Q: The target is a DUF3850 domain-containing protein from Clostridium, with this sequence: MEYKLNISEKDFNDIYFGRKKFLVRNDNIDFKIGDILILKEYENEKYTGNIMHRVITYIENNNAYLKEDFLILGIAEISKLYT

The starting antibody Fv, numbered sequentially along each chain, is: VH: EVQLVESGGGLVQPKGSLKLSCAASGFIFSLYTMNWVRQAPGKGLEWVARIFNELNDYVTYYADSVKDRFTISRDDSQSMLYLQMNNLKTEDTAMYYCVRYMFDYWGQGTSVTVSS VL: DIQMTQSPASLSASVGETVTITCRASGNVKKSLAWFQQKQGKSPQLLVYNADGLLDGVPSRFSGSGSGTQYSLKINSLQPEDFGSYYCQHSEKSSTTFGGGTKLEIK

A model of the two together, with the target as the first chain:
């Protein structure tokens, strides 16, 4: 499945440059490992035109330290998945 | 590893035309916005043009200095970026760099000289 | 378009010194500012994104800071490999603007 997600400029750049390898979400979407995320950069609630693709490689839910309905998505570049 | 290799530079007369190419490898080219950046001898960096990916409808943008004279294009099936330069002026003399998306990867450049 | 004013245009310093290069934007760029290093005869290399985010492999003696219209690149304890030119940059969807550059020379 492919999902379009809006993310902040900071998260976009930190993920793009490899400093951040995960997302914390509460979209009420049943994500699966292998799903493709189309990440759209928003600044001040406006789409900047920057976009990238990531693949979900890990899903953390039902963790005692997460608020209800939140999950953590581990993500990687698609080229490392051999698409 | 990411590689960007420019070609097609050379000596050209004013009002002439030249087409630059950039061969990309080591990443999925079709997913990335691409840029051209130039640097005149002994001068600073100047962004020239940008072309977005298919998801962004291949939208293009140009610096005012080259608008209506230069055309950026891409061939995703061949992993190639292009810059068609028309009506060249002496101030277009520069090293031209192929640059990936967030400016994290740069080619080695191809030299363009516009001179009589 | 946002204009970037970089200062100083040139700077002489000795190995081991600490230097600061500044970049002023004509409007609030909200930390959407990058720093590049260019060694003579080489392509530019990205050092810092989003004002203060160091790329992997960039020495920790480099640091970026700033907000609004005022940004700085600081290099602690200069090494011989740090000499060259430095550029700030702001990007928007429709345009990208570089500062005029700072040439960092050995004293």
């Amino acid at each position: 499945m492919e999902y379009k997600l809006n993310i902040s400029e900071k998260d976009f750049n930190d993920i793009y440059f490899g400093r951040k390898k995960f997302l914390v979400r509460n979209d009420n979407i049943d994500f699966k490992i292998g799903d493709i995320l189309i990440l759209k950069e928003y600044e001040n609630e406006k789409y900047t035109g920057n976009i990238m693709h990531r693949v979900i490689t890990y899903i953390e839910n039902n963790n005692a330290y997460l608020k209800e309905d939140f999950l953590i998505l581990g993500i990687a570049e698609i080229s490392k998945l051999y698409t | 590893e990411v590689q960007l290799v420019e070609s097609g530079g050379g000596l050209v007369q004013p009002k002439g035309s030249l087409k630059l190419s950039c061969a990309a490898s080591g990443f999925i080219f079709s997913l990335y916005t691409m840029n051209w950046v130039r640097q005149a001898p002994g001068k600073g960096l100047e962004w020239v043009a940008r072309i977005f990916n298919e998801l962004n409808d291949y939208v293009t943008y140009y610096a005012d200095s080259v608008k209506d004279r230069f055309t950026i294009s891409r061939d995703d099936s061949q992993s190639m970026l292009y810059l068609q330069m028309n009506n060249l002026k002496t101030e277009d003399t520069a090293m031209y760099y192929c640059v990936r998306y967030m400016f994290d990867y740069w080619g080695q450049g191809t030299s363009v000289t516009v001179s009589s | 378009d946002i204009q970037m004013t970089q200062s100083p245009a040139s700077l002489s310093a000795s190995v081991g010194e600490t230097v600061t290069i500044t970049c002023r934007a004509s409007g609030n760029v909200k930390k959407s500012l990058a720093w590049f290093q260019q060694k003579q005869g080489k392509s530019p290399q990205l050092l810092v994104y989003n004002a203060d985010g160091l790329l992997d492999g960039v020495p920790s003696r480099f640091s970026g800071s700033g907000s609004g219209t005022q940004y700085s690149l600081k290099i602690n304890s200069l090494q011989p490999e740090d000499f060259g030119s430095y550029y700030c940059q702001h990007s928007e969807k429709s345009s990208t603007t570089f500062g005029g550059g700072t040439k960092l020379e050995i004293k």

A: All structures and outcomes here are computed by a structure prediction model, with no experimental check.

Q: What does H:Y32K do? H: and L: mark the antibody's heavy and light chains, and unprefixed residues are the target's.

A: H:Y32, in CDR-H1, rests against Y16. The mutant ranks lower than the starting design, which is kept. The model cannot place the antibody with confidence, so there are no new contacts to read. A flexible, charged lysine is probably a poor replacement for a ring lying against another ring.

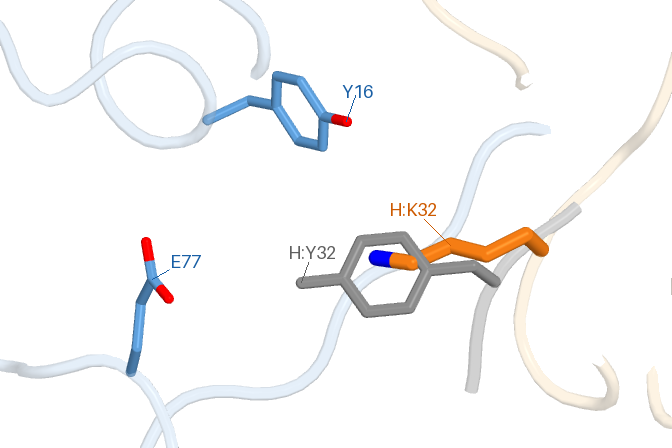
H:Y32K near target Y16 and E77, with the old side chain gray, the new one orange and target residues blue. Only one of the repeated predictions is pictured each time, with dashes for its possible hydrogen bonds; the description keeps to bonds found in a majority of the models.

Q: What about H:D104N, in CDR-H3?

A: H:D104 hydrogen-bonds to Y16 and lies against both Y16 and F17. With asparagine the design ranks lower, so aspartate stays. The docking is again too uncertain to interpret. Since the two side chains are nearly the same size, the carboxylate itself may matter, perhaps as a stronger acceptor for the tyrosine hydroxyl.

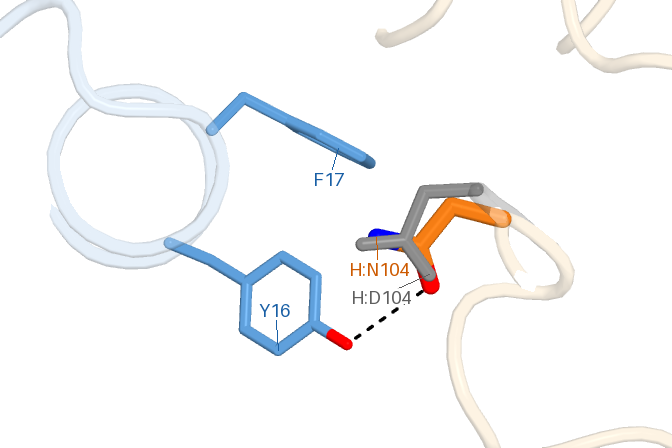
H:D104N with target Y16 and F17.

Q: And L:L54T, in CDR-L2?

A: L:L54 hydrogen-bonds to R19 through its backbone. The mutant ranks about level with the starting design and is not adopted. Threonine makes the same bond, as expected for an interaction that does not use the side chain.

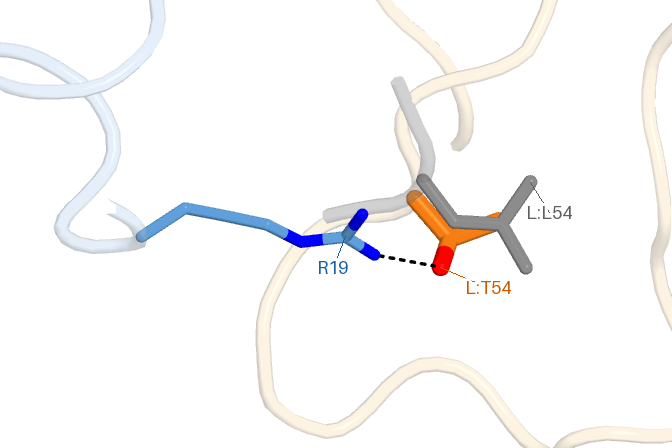
L:L54T beside target R19.

Q: What happens with H:L31F, in CDR-H1?

A: H:L31 touches the target's strand histidine, H53. This mutant ranks far higher and becomes the best design so far. Phenylalanine keeps that contact and reaches the loop residues I78 and L81, while nearby H:I28 gains contacts with K80 and L81. The larger, flat ring seems to bridge the strand and a hydrophobic stretch of loop that leucine does not reach.

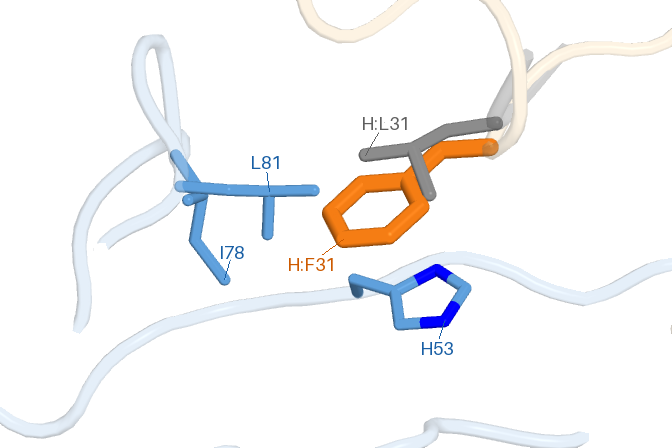
H:L31F with target H53, I78 and L81.

Q: With H:F31 in place, how does L:N50S fare?

A: L:N50, in CDR-L2, sits against the helix residue N13 and hydrogen-bonds to it. The rank hardly moves, and asparagine is retained. The shorter serine only grazes N13, and H:F31 loses touch with L81. Neither the bond to N13 nor that ring contact appears essential.

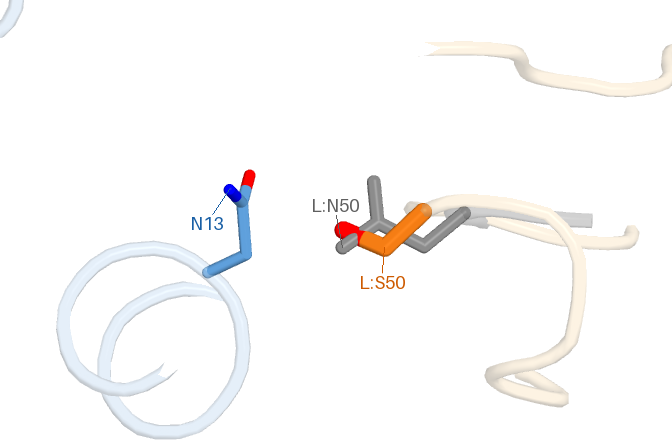
L:N50S beside target N13.

Q: What does H:F31I do?

A: H:F31 spans H53, I78 and L81. Isoleucine ranks far lower than the best design so far, so the ring stays. Of those partners, only H53 remains. H:I28 also loses S79 and K80, and H:Y101 loses a hydrogen bond to N50, though L:K93 gains contact with T48. Hydrophobicity alone is evidently insufficient: the branched side chain probably lacks the reach and shape to engage the loop.

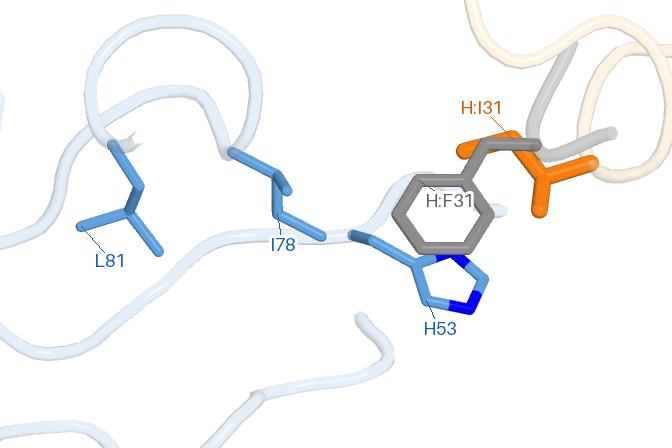
H:F31I with target H53, I78 and L81.

Q: How about L:L54Q?

A: The leucine's contact is its backbone hydrogen bond to R19. There is no real change in rank, and leucine is kept. Glutamine makes only marginal contact with R19, while L:Y49 now leans against that arginine. Either the bond contributes little or the new contact makes up for it.

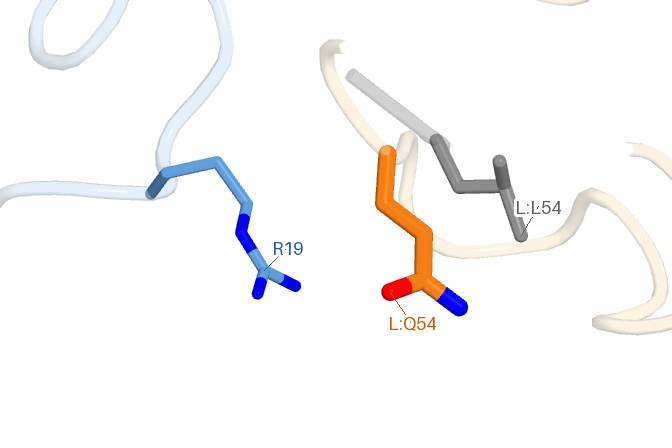
L:L54Q beside target R19.

Q: What comes of H:Y101Q, in CDR-H3?

A: H:Y101 lies against F12, Y16 and N50, and hydrogen-bonds to N50 and the backbone of I51. The mutant ranks far higher, making it the best design so far. Glutamine retains only the bond to the I51 backbone, while H:M102 picks up N50 and L:K93 picks up T48. The contacts do not readily explain so large a gain. Possibly the ring is crowded here, and a slimmer amide satisfies the strand's backbone with less strain.

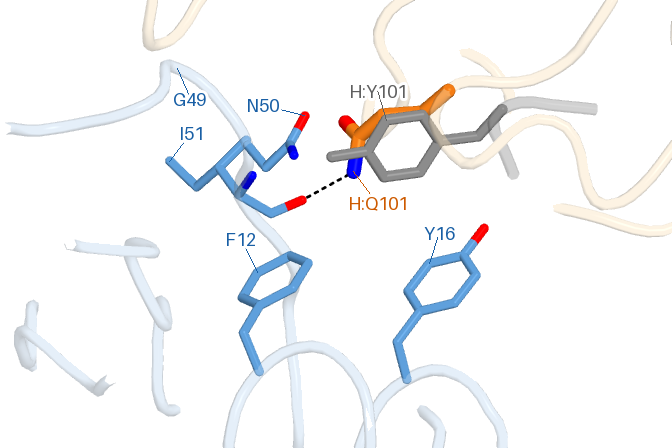
H:Y101Q with target F12, Y16, G49, N50 and I51.

Q: Now that the design carries H:Q101, what does the reversion H:F31L do?

A: In this design H:F31 contacts H53 and I78. Restoring leucine ranks far lower, and phenylalanine is retained. Leucine holds H53 but misses I78. H:Q101 gains contact with N50, but H:L55 loses I38, H:N56 loses a hydrogen bond to the G49 backbone, and L:K93 loses G49. The ring may therefore help seat the neighboring loops as well.

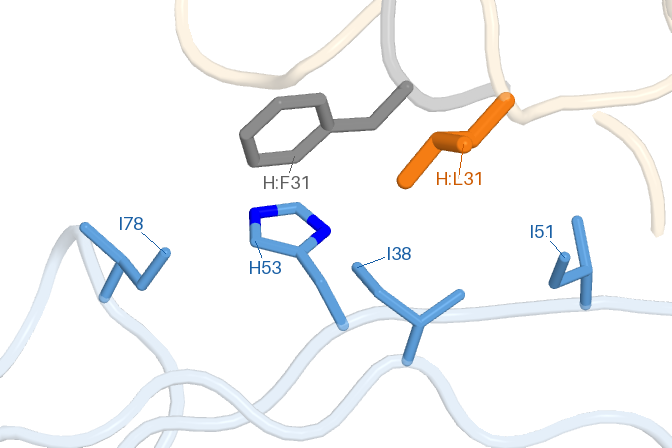
H:F31L with target I38, I51, H53 and I78.

Q: And L:D56W, in CDR-L2?

A: L:D56 only skims F17. The mutant ranks much the same as the best design so far and is set aside. Tryptophan merely brushes R19. The position seems too peripheral for even a large ring to find useful surface.

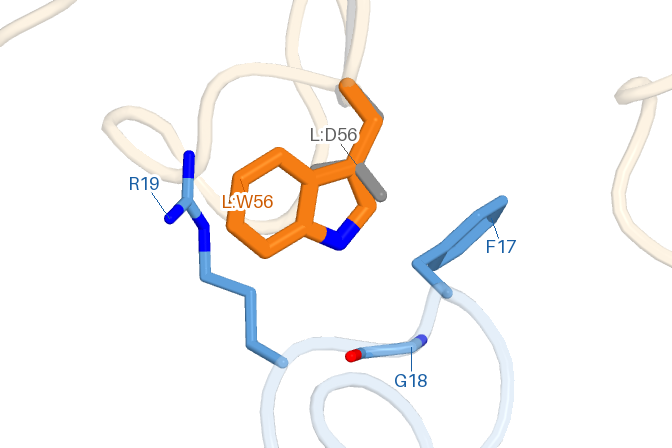
L:D56W near target F17, G18 and R19.

Q: What is the effect of H:N53I, in CDR-H2?

A: H:N53 makes scant contact with I51. With isoleucine the design ranks higher, and it takes over as the best design so far. The new side chain nestles against I51, and L:N50 gains a hydrogen bond to E9. Meanwhile H:N56 loses its close fit against Y47 and its bond to the G49 backbone, and H:M102 loses N50. The likely benefit is that a nonpolar side chain covers the hydrophobic I51 better than an amide does.

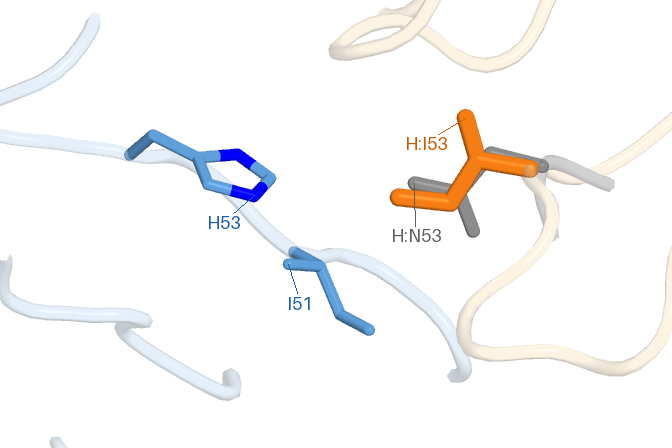
H:N53I with target I51 and H53.

Q: Building on that, what about H:Q101R?

A: H:Q101 hydrogen-bonds to the I51 backbone. Arginine ranks far lower, so glutamine stays. The backbone bond survives, and arginine adds contacts with Y16 and M52, but H:I53 loses I51 and L:N50 loses its bond to E9. A long, charged side chain may fit this spot poorly and displace its neighbors. Tyrosine, glutamine and arginine all make the backbone bond, so it cannot be what separates them.

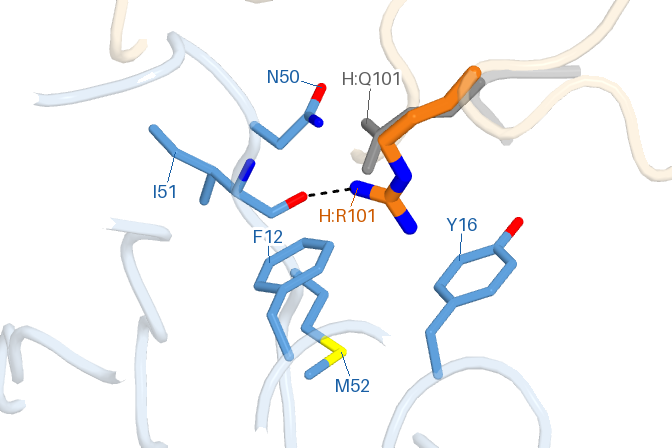
H:Q101R with target F12, Y16, N50, I51 and M52.

Q: How does L:K93S, in CDR-L3, turn out?

A: L:K93 lies along the loop residues T48 and G49. The ranking is essentially unchanged, and lysine remains. Serine is left with just a faint touch on T48, which suggests that the lysine's contacts add little.

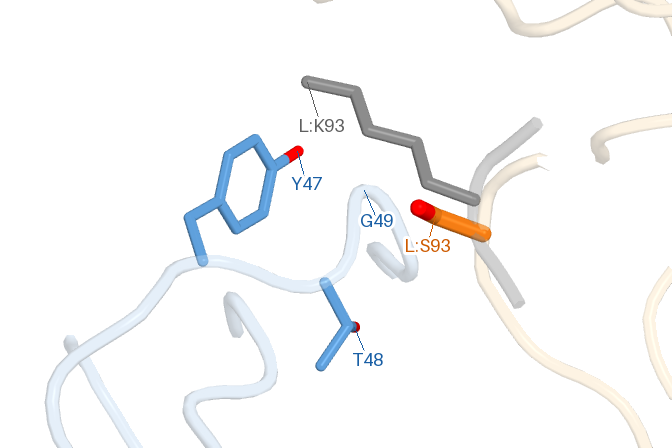
L:K93S with target Y47, T48 and G49.

Q: What does H:F31S do?

A: H:F31 still rests on H53 and I78. This mutant ranks far lower and is dropped. Serine scarcely reaches I51 and H53; H:I28 loses I78 and S79, and H:L55 loses I38. H:N56 gains contact with Y47, and H:Q101 and H:M102 with N50, apparently without compensating. A small polar residue probably leaves the hydrophobic patch around I78 uncovered.

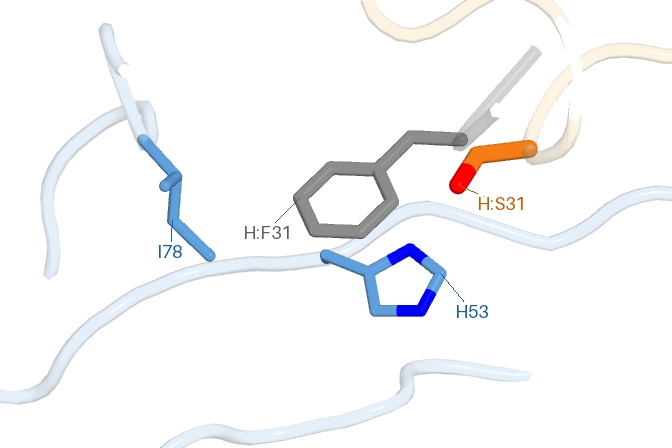
H:F31S with target H53 and I78.

Q: And L:L55I, in CDR-L2?

A: L:L55 sits against the helix residue F17. The two versions rank about equally, so leucine is kept. Isoleucine makes the same contact, suggesting that either aliphatic shape can cover this ring.

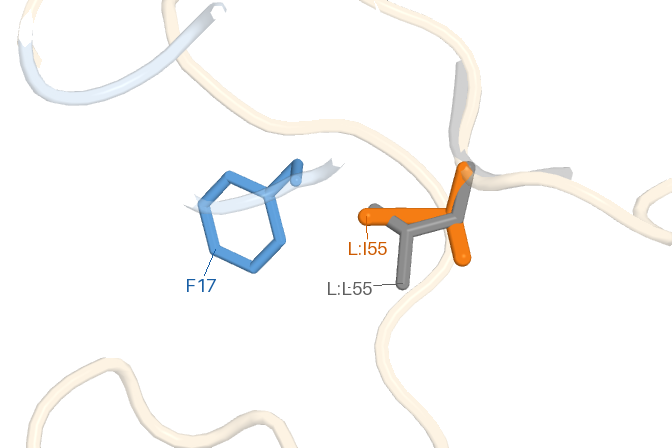
L:L55I beside target F17.

Q: What happens with H:F31A?

A: The phenylalanine's partners are H53 and I78. Alanine ranks lower than the best design so far and is not taken up. It comes only just within reach of I51 and H53. H:M102 gains contact with N50, and the hydrogen bond to E9 passes from L:N50 to L:S32. Losing the bridge to I78 is again the likely cost, though the contacts do not explain why the drop is smaller than with leucine, isoleucine or serine.

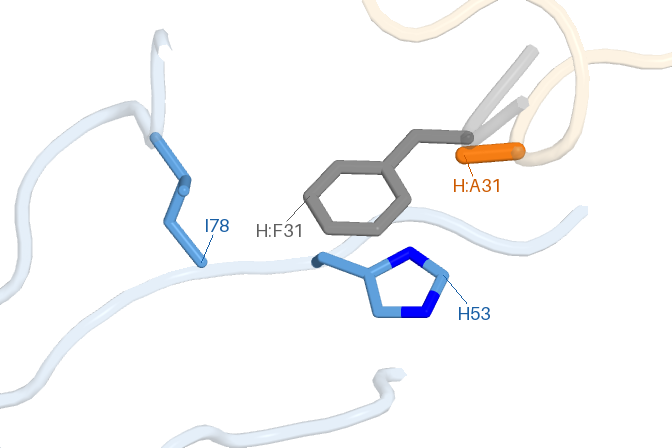
H:F31A with target H53 and I78.

Q: Which design is best overall?

A: The one carrying H:L31F/H:N53I/H:Y101Q. It ranks far higher than the start, and its interface is predicted with confidence. Its sequence is: VH: EVQLVESGGGLVQPKGSLKLSCAASGFIFSFYTMNWVRQAPGKGLEWVARIFIELNDYVTYYADSVKDRFTISRDDSQSMLYLQMNNLKTEDTAMYYCVRQMFDYWGQGTSVTVSS VL: DIQMTQSPASLSASVGETVTITCRASGNVKKSLAWFQQKQGKSPQLLVYNADGLLDGVPSRFSGSGSGTQYSLKINSLQPEDFGSYYCQHSEKSSTTFGGGTKLEIK

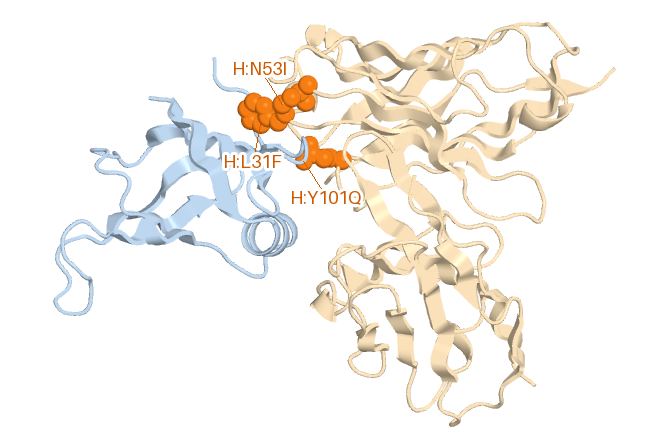
The final complex, with the target pale blue, the antibody pale orange and the side chains that differ from the start as orange spheres.

Q: What does this target want from a binder?

A: The predictions favor nonpolar cover for the strand residues I38, I51 and H53 and the loop from I78 to L81. Phenylalanine at H:31 bridges H53 and I78, outranking every smaller residue tried there. Isoleucine at H:53 joins H:L55 over I51, while H:I28 lies along the loop.

At H:101 they favor glutamine, a neutral, fairly slim side chain that hydrogen-bonds to the I51 backbone. Tyrosine and arginine touch more of the target yet rank far lower.

On the helix, Y16 appears to need the ring of H:Y32 and the carboxylate of H:D104, although each is tested with only one replacement. H:R100 also hydrogen-bonds to Y16, and H:M102, L:L46, L:Y49 and L:L55 surround F17. Of these, only L:55 is varied, and it accepts isoleucine.

Light-chain positions 50, 54, 56 and 93 tolerate the substitutions tried without a predicted gain. The changes to avoid are shrinking H:31, putting a bulky or positively charged residue at H:101, and replacing H:Y32 with lysine or H:D104 with asparagine.